The target, a 5-hydroxyisourate hydrolase from Alphaproteobacteria: MLKKLLASAAIASILTVAPAHAAEISTHVLNISQGKGGADVPVTLSKQASDGFWQTVTSTKTQSNGRAEDFGNPENLTPGVYLLSFDVAQYYAGKSDTFFPVITVVFNVTEQDGHYHVPVLLSAYGYSTYRGN

The starting design, a 90-residue minibinder: SEDLSEEEKEEKQEALFEEFMETSQKIVRKAKENAEDPNSEEFYEKLFEKLIKAFKEYKKKLKKEFGDVGDFDKDDIKDIIHILIAQFLQ

Backbone model:
């Protein structure tokens, strides 16, 4: 028992050398017209393939506060061109007109272990985003 | 108690939002006109603080009209104001 615990602690100490990381991507839908986060918005993350087409990495929905921070725990997000797609038409579910039924944000991931936060400001007639960090 | 239709509720929300956006655009325009160095950190920080004040007034109006429909935390407000600055300075 004690020998296993000490070996585990020693292994953990040896293995705490900085491990390699995948890039981290997060987003946040901010419904500024309603003054709250955009809950349950379907979001798809895709990566551009060499032929120029988008390959789906994962899909999720925003949390009750409008955040999506763990896209299904994709372990190997590598540098490349990524696309976030937001199904705004489903978010409204026919409750109001929206000029942009799907919002897309294309961005570069250039660092293997970078953090990329992509907030989206959503209103009835438009959207805006900026480079997080 | 109010029995605003969904359409009437949307119209009021939109009007309050348009007022806030117009106020914010005027704040940014005046700051640019008066700035000696609009690329300085000091300019950005002063503009950021003015827009936070405008946003807080907007939130108060939303709460007055519609009750507590949710709130933005501190990081949400930072994201909102950064987006607005980037949009209006371009």
């Amino acid at each position: 028992m004690l020998k296993k615990l000490l070996a585990s602690a020693a292994i953990a100490s040896i293995l705490t050398v900085a491990p390699a990381h995948a890039a981290e991507i997060s987003t946040h839908v901010l419904n500024i017209s309603q003054g709250k986060g955009g809950a349950d918005v379907p979001v798809t993350l895709s990566k551009q393939a060499s032929d120029g087409f988008w390959q789906t990495v994962t899909s999720t929905k925003t949390q009750s506060n409008g955040r999506a921070e763990d896209f299904g725990n994709p372990e190997n997000l590598t540098p490349g061109v990524y696309l976030l797609s937001f199904d705004v038409a489903q978010y409204y579910a026919g409750k109001s007109d929206t000029f942009f039924p799907v919002i897309t944000v294309v961005f570069n991931v250039t660092e293997q272990d970078g953090h990329y936060h992509v907030p989206v400001l959503l209103s009835a007639y438009g959207y805006s985003t900026y480079r997080g960090n | 108690s109010e029995d605003l239709s969904e359409e009437e509720k949307e119209e009021k929300q939109e009007a309050l939002f348009e007022e806030f956006m117009e106020t914010s655009q005027k704040i940014v325009r005046k700051a640019k006109e008066n700035a000696e160095d609009p690329n300085s950190e000091e300019f950005y920080e002063k503009l950021f603080e003015k827009l936070i004040k405008a946003f807080k007034e907007y939130k108060k109006k939303l709460k007055k009209e519609f009750g507590d429909v949710g709130d933005f935390d501190k990081d949400d407000i930072k994201d909102i104001i950064h987006i607005l600055i980037a949009q209006f300075l371009q």

The site combines hydrophobic target residues, including L30, I32, P119 and L121, with polar and basic neighbours such as H28, S33 and R67. Binder helix 1 lies against the target loops carrying S33 and Y125, helix 2 meets target I32, and the following loop covers target G35 and K36. Helix 3 crosses the target's strands and extends to its S128 and Y130. All structures and binding outcomes described here are computed rather than measured.

## Mutant 1: F17D/F55L/V69A

Binder F17 rests against target I32, S33 and S123, binder F55 against target I32, and binder V69 grazes target Q34 and K36. With the starting design as the baseline, these edits greatly raise predicted affinity, and the mutant becomes the working design.

D17 hydrogen-bonds to target S33 and to the backbone at S33 and A124, while L55 and A69 make only marginal contact. Binder F20 and Y58 now pack against target I32. A short carboxylate bridging two target loops is a plausible source of the gain, although no edit is isolated.

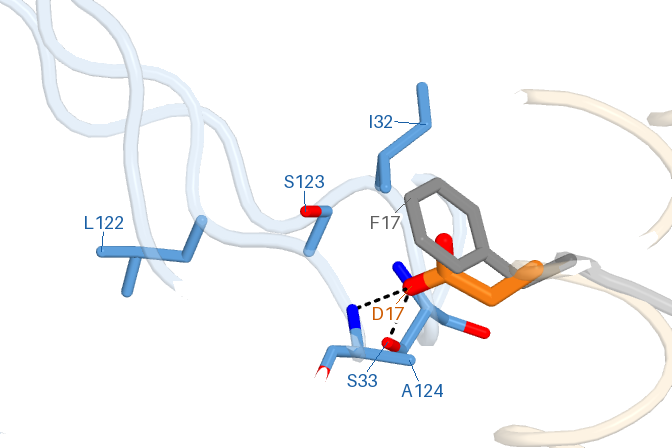
F17D beside target I32, S33, S123 and A124, with the old side chain in gray, the new in orange and target residues in blue. Here and below, any dashes link polar atoms that lie close in one sampled model; some don't hold up in repeat predictions, and the text doesn't count them.

## Mutant 2: M21Q/F72H/A86E

Binder M21 contacts target S123 and Y125, binder F72 covers target L30, I32, G35 and K36, and binder A86 meets target Y130. The predicted binding verdict is strongly unfavorable.

The mutant cannot be placed reliably on the target. Making three nonpolar contact residues polar probably weakens packing, but their individual shares are unknown.

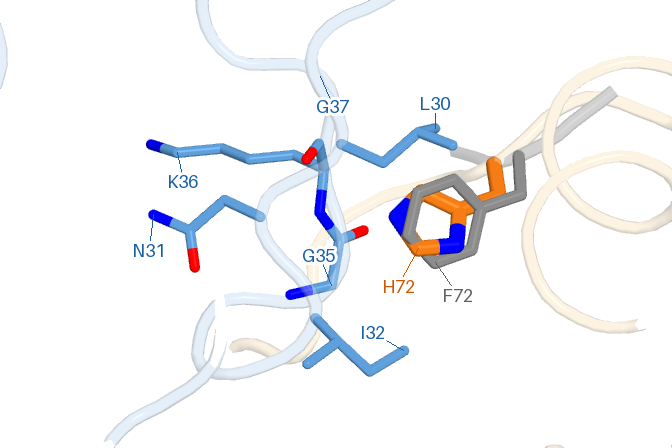
F72H with target L30, I32, G35 and K36.

## Mutant 3: E18V/F20N/I80T

Binder E18 lies against target A124 and Y125. Binder F20 and I80 both touch target I32, and I80 also reaches target L30. Set against the working design, this variant is predicted to be a far weaker binder.

No dependable bound arrangement emerges. Asparagine and threonine may strip the hydrophobic cover from target I32, though E18V could also contribute.

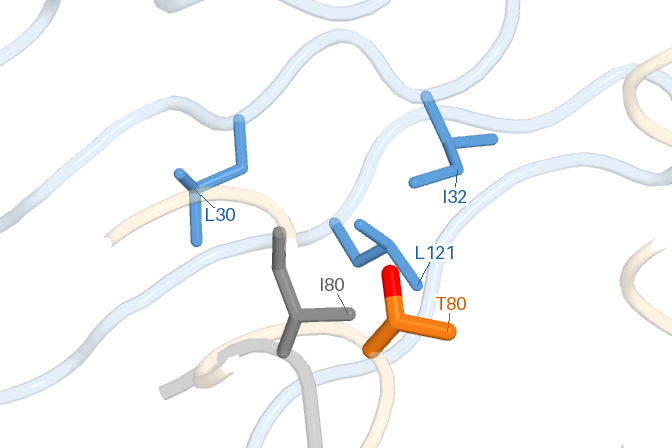
I80T, laid onto the earlier design's pose, with target L30, I32 and L121.

## Mutant 4: D17K/E18V/Y58R

Binder D17 bridges target S33 and A124, binder E18 touches target A124 and Y125, and binder Y58 hydrogen-bonds to the backbone of target I32. The binder with these edits is predicted to underperform the working design by a wide margin.

Its placement is too uncertain to assign contacts. Lysine cannot accept hydrogen bonds as aspartate does, and arginine lacks tyrosine's ring, so either may disturb the fit to the target loops.

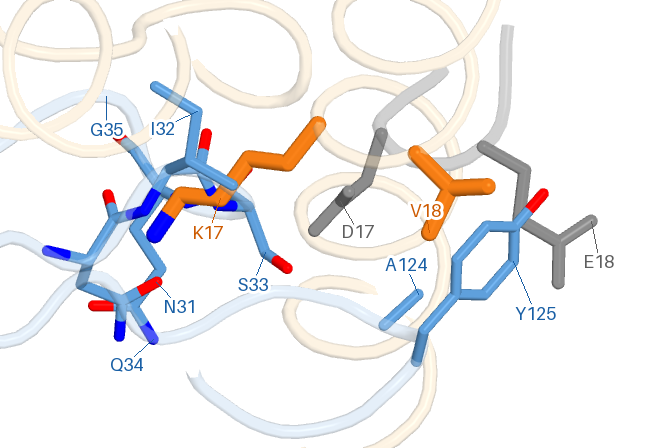
D17K/E18V, laid onto the earlier design's pose, with target I32, S33, A124 and Y125.

## Mutant 5: E18Q/H82K/I83A

Binder E18 contacts target A124 and Y125. In binder helix 3, H82 leans on target Y130 and I83 sits among target P119, L121, S128, T129 and Y130. The computed verdict is reduced binding.

Q18 keeps only target Y125, K82 still meets target Y130, and A83 reaches only target L121 and Y130. Alanine probably underfills the space that isoleucine occupies, though the other edits may share the cost.

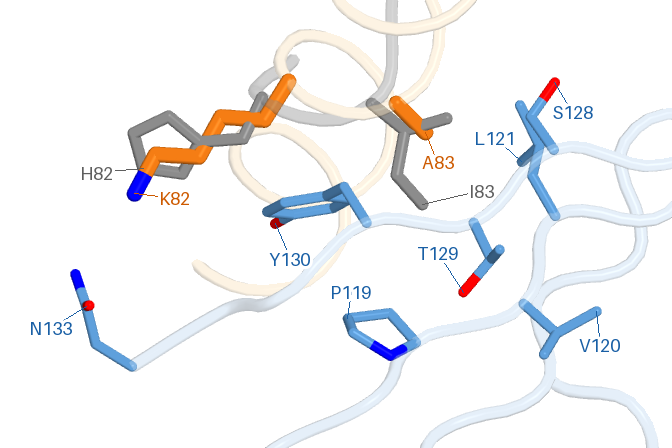
H82K/I83A with target P119, L121, S128, T129 and Y130.

## Mutant 6: M21F/A69R/A86L

Binder M21 touches target S123 and Y125, binder A69 skims target Q34 to K36, and binder A86 contacts target Y130. If these edits go ahead, the working design is expected to remain the better binder.

F21 meets target I32, L121 and S123 but leaves Y125, R69 stays peripheral, and L86 keeps target Y130. Binder I83 loses target P119. The added bulk may unsettle the packing, despite new hydrogen bonds to target Y130.

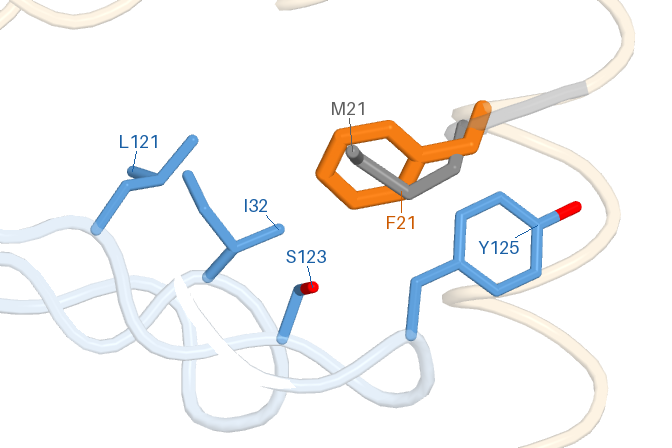
M21F with target I32, L121, S123 and Y125.

## Mutant 7: D73L

D73, in the binder loop before helix 3, forms a salt bridge with target R67. With the working design as the baseline, D73L sharply lowers predicted affinity.

Leucine makes no lasting contact with the target. Because this edit stands alone, the loss belongs to position 73, most likely through removal of the charge pair.

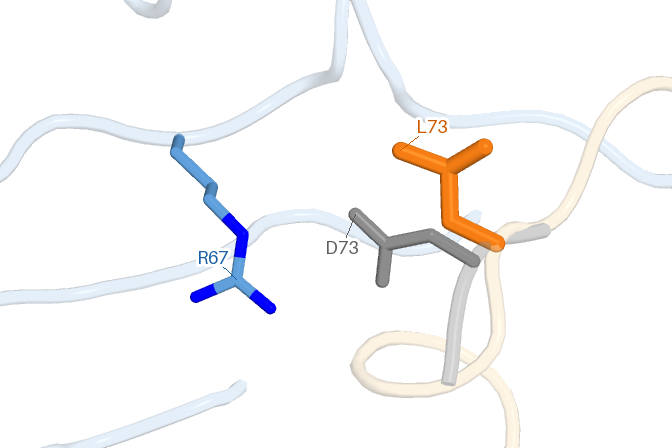
D73L with target R67.

## Mutant 8: E18Y

E18, in binder helix 1, rests on target A124 and Y125. For E18Y, the predicted binding verdict is favorable, and the edit joins the working design.

Y18 touches the same two residues, so the contacts alone do not explain the gain. An aromatic ring may cover this alanine and tyrosine surface better than a charged side chain.

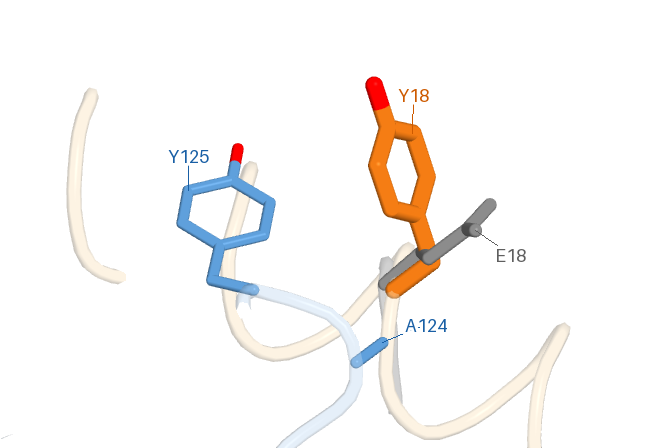
E18Y with target A124 and Y125.

## Mutant 9: L62H

L62, in binder helix 2, only brushes the target from I32 to G35. The L62H variant, set against the working design, is modelled as a much weaker binder.

H62 gains a hydrogen bond to the backbone of target S33, but binder D17 loses its own. Binder Y18 and M21 also lose target A124 and S123, respectively. A polar residue here seems to compete with D17 and disturb helix 1.

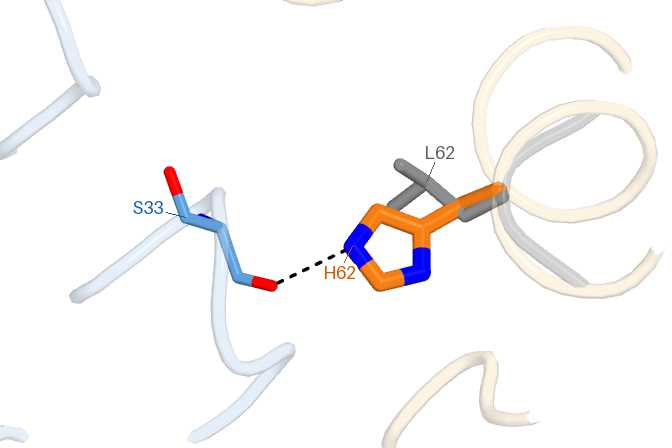
L62H with target S33, the old binder laid onto the new pose.

## Mutant 10: Q13M/E14R/D17Q

Binder Q13 touches target S33, while binder E14 grazes, and D17 hydrogen-bonds to, target S33 and A124. The edited binder is predicted to fall far short of the working design.

M13 contacts target S33 and Q34, and R14 meets target A124. Q17 keeps the bond to target A124 but loses both to S33. The longer, neutral glutamine may fit poorly between the loops, although its effect is not isolated.

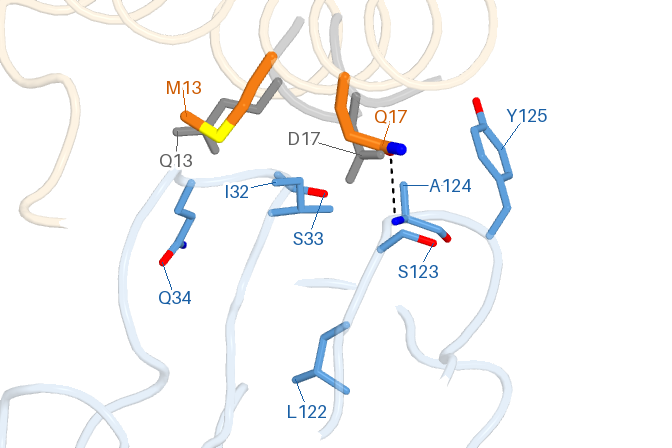
Q13M/D17Q with target I32, S33, Q34, S123 and A124.

## Mutant 11: D71E

Binder loop residue D71 has only glancing contact with target G35 and K36. The computed verdict on D71E is essentially unchanged binding, and D71 is retained.

E71 is just as peripheral, so an extra methylene with the same charge probably matters little.

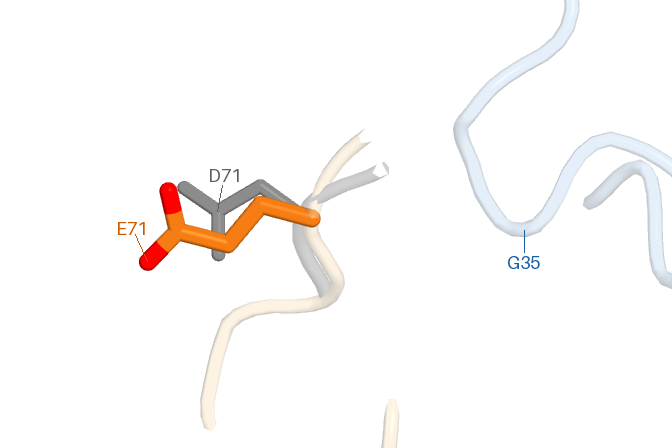
D71E with target G35.

## Mutant 12: E14P/F72L/A86M

Binder E14 skims target S33 and A124, binder F72 covers target L30, G35 and K36, and binder A86 now only grazes target Y130. If these edits go ahead, the working design is predicted to stay the better binder.

P14 remains marginal, M86 finds no stable partner, and L72 keeps target G35 and K36 but loses L30. Leucine's shorter reach may be responsible, as may proline distorting helix 1.

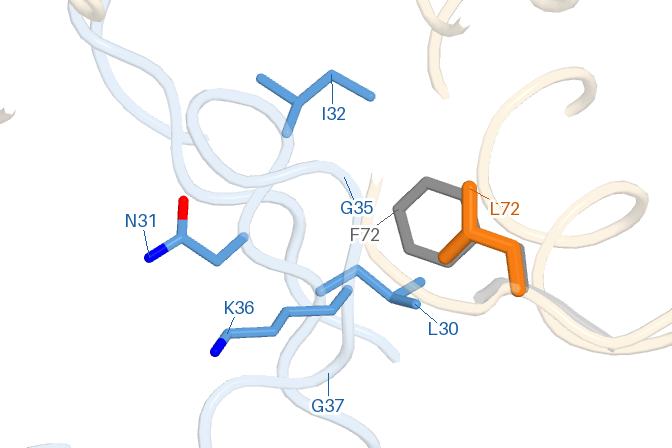
F72L with target L30, G35 and K36.

## Mutant 13: E33A/K59L/H82N

Binder E33 and K59, in helices 1 and 2, have no persistent target contact, while binder H82 leans on target Y130. Relative to the working design, these edits raise predicted affinity, and all three are carried forward.

N82 both touches and hydrogen-bonds to target Y130, L59 grazes target G35, and binder A33 stays off the interface. Binder K78 gains a hydrogen bond to target N133. A better polar fit along helix 3 is plausible, but indirect help from the other two edits cannot be excluded.

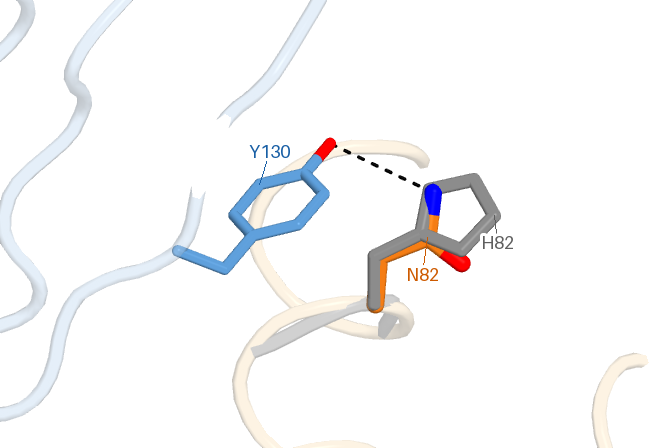
H82N with target Y130.

## Mutant 14: D76P

D76, in binder helix 3, hydrogen-bonds to target H28, touches target L30 and forms a salt bridge with target R67. For D76P, the predicted binding verdict is heavily unfavorable.

P76 merely rests against target H28, and binder K78 loses its bond to target N133. The missing carboxylate probably explains much of the loss, and proline may also alter the helix.

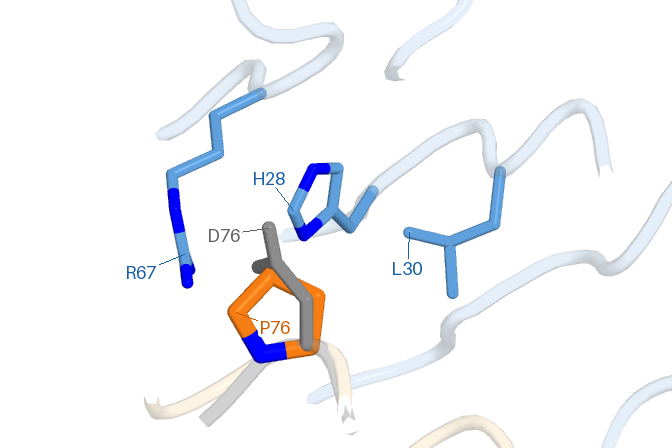
D76P with target H28, L30 and R67.

## Mutant 15: D71Q

Binder D71 lies at the fringe of the interface, by target G35. The D71Q variant is predicted to be roughly equivalent to the working design and is not adopted.

Q71 forms a backbone-to-backbone hydrogen bond with target G35, while binder K78 loses its bond to target N133. Together with D71E, this suggests that neither exact length nor charge matters much here.

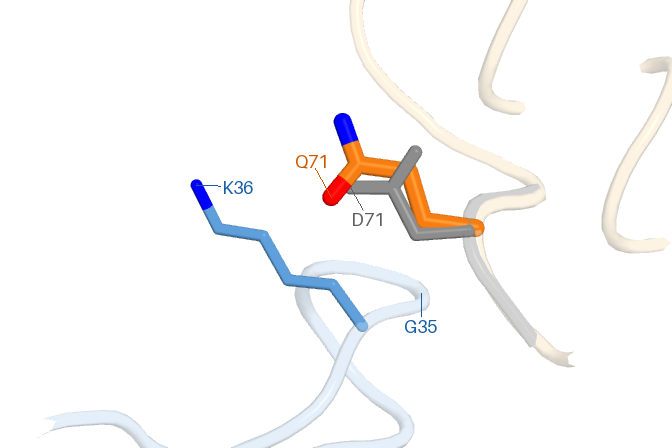
D71Q with target G35 and K36, the old binder laid onto the new pose.

## Mutant 16: E14P/L59M/L62K

Binder E14, L59 and L62 lightly touch target A124, G35 and the stretch from I32 to G35, respectively. The binder with these edits is predicted to underperform the working design severely.

P14 settles against target A124, M59 stays marginal, and K62 hydrogen-bonds to the backbone of target S33. As with L62H, binder Y18 and M21 lose target A124 and S123. The repetition points to polarity at position 62, though proline may add to the cost.

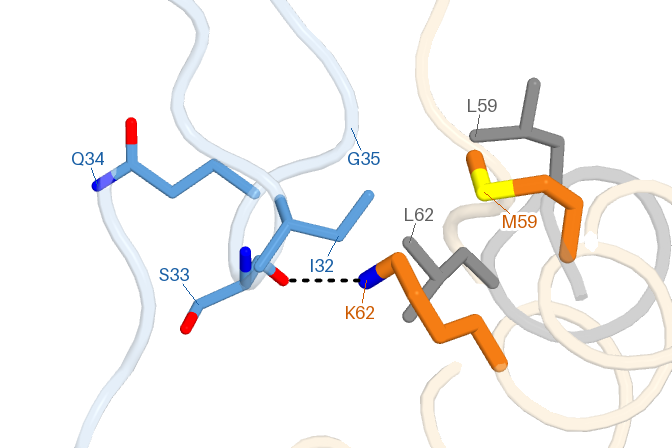
L59M/L62K with target I32, S33, Q34 and G35.

## Mutant 17: L55M/Y58R/F72G

Binder L55 grazes target I32, binder Y58 contacts that residue and hydrogen-bonds to its backbone, and binder F72 covers target L30, G35 and K36. The computed verdict is greatly reduced binding.

The binder shifts on the target. M55 remains marginal, R58 holds no lasting contact, and G72 only skims target Q34 to K36. Removing two aromatic rings probably loosens the hold on this segment, but their effects cannot be separated.

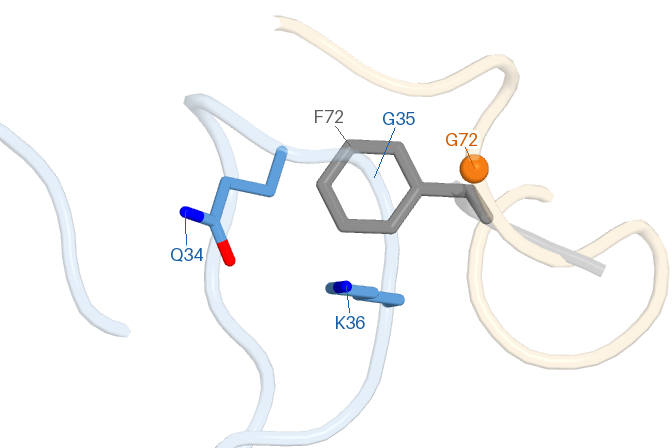
F72G with target Q34, G35 and K36, the old binder laid onto the new pose.

## The final design and what the target favors

The best design overall carries F17D/E18Y/E33A/F55L/K59L/V69A/H82N and is predicted to bind far better than the starting design.

Its sequence: SEDLSEEEKEEKQEALDYEFMETSQKIVRKAKANAEDPNSEEFYEKLFEKLIKALKEYLKKLKKEFGDAGDFDKDDIKDIINILIAQFLQ

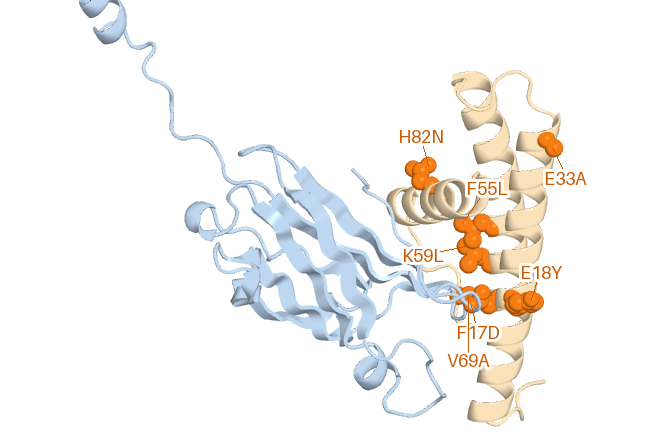
The final complex, with the target in pale blue, the binder in pale orange and side chains that differ from the start as orange spheres.

The predictions favor acidic binder residues facing the target's polar groups: D73 and D76 against target R67, each supported by a single edit, and D17 between target S33 and A124, supported only by combined edits. Tyrosine is preferred to glutamate at binder position 18, against target A124 and Y125.

With less certainty, they favor hydrophobic cover from binder F20, Y58, F72 and I80 around target L30 and I32, from binder M21 by target S123 and Y125, and from binder I83 over target P119 and L121. A small hydrogen-bonding side chain at binder position 82 appears to suit target Y130, while binder position 71 tolerates glutamate or glutamine.

The predictions argue against removing the three key aspartates, shrinking the hydrophobic contact residues or making them polar. They also favor keeping leucine at binder position 62, where both polar replacements gain a hydrogen bond but are accompanied by lost helix 1 contacts and much weaker predicted binding.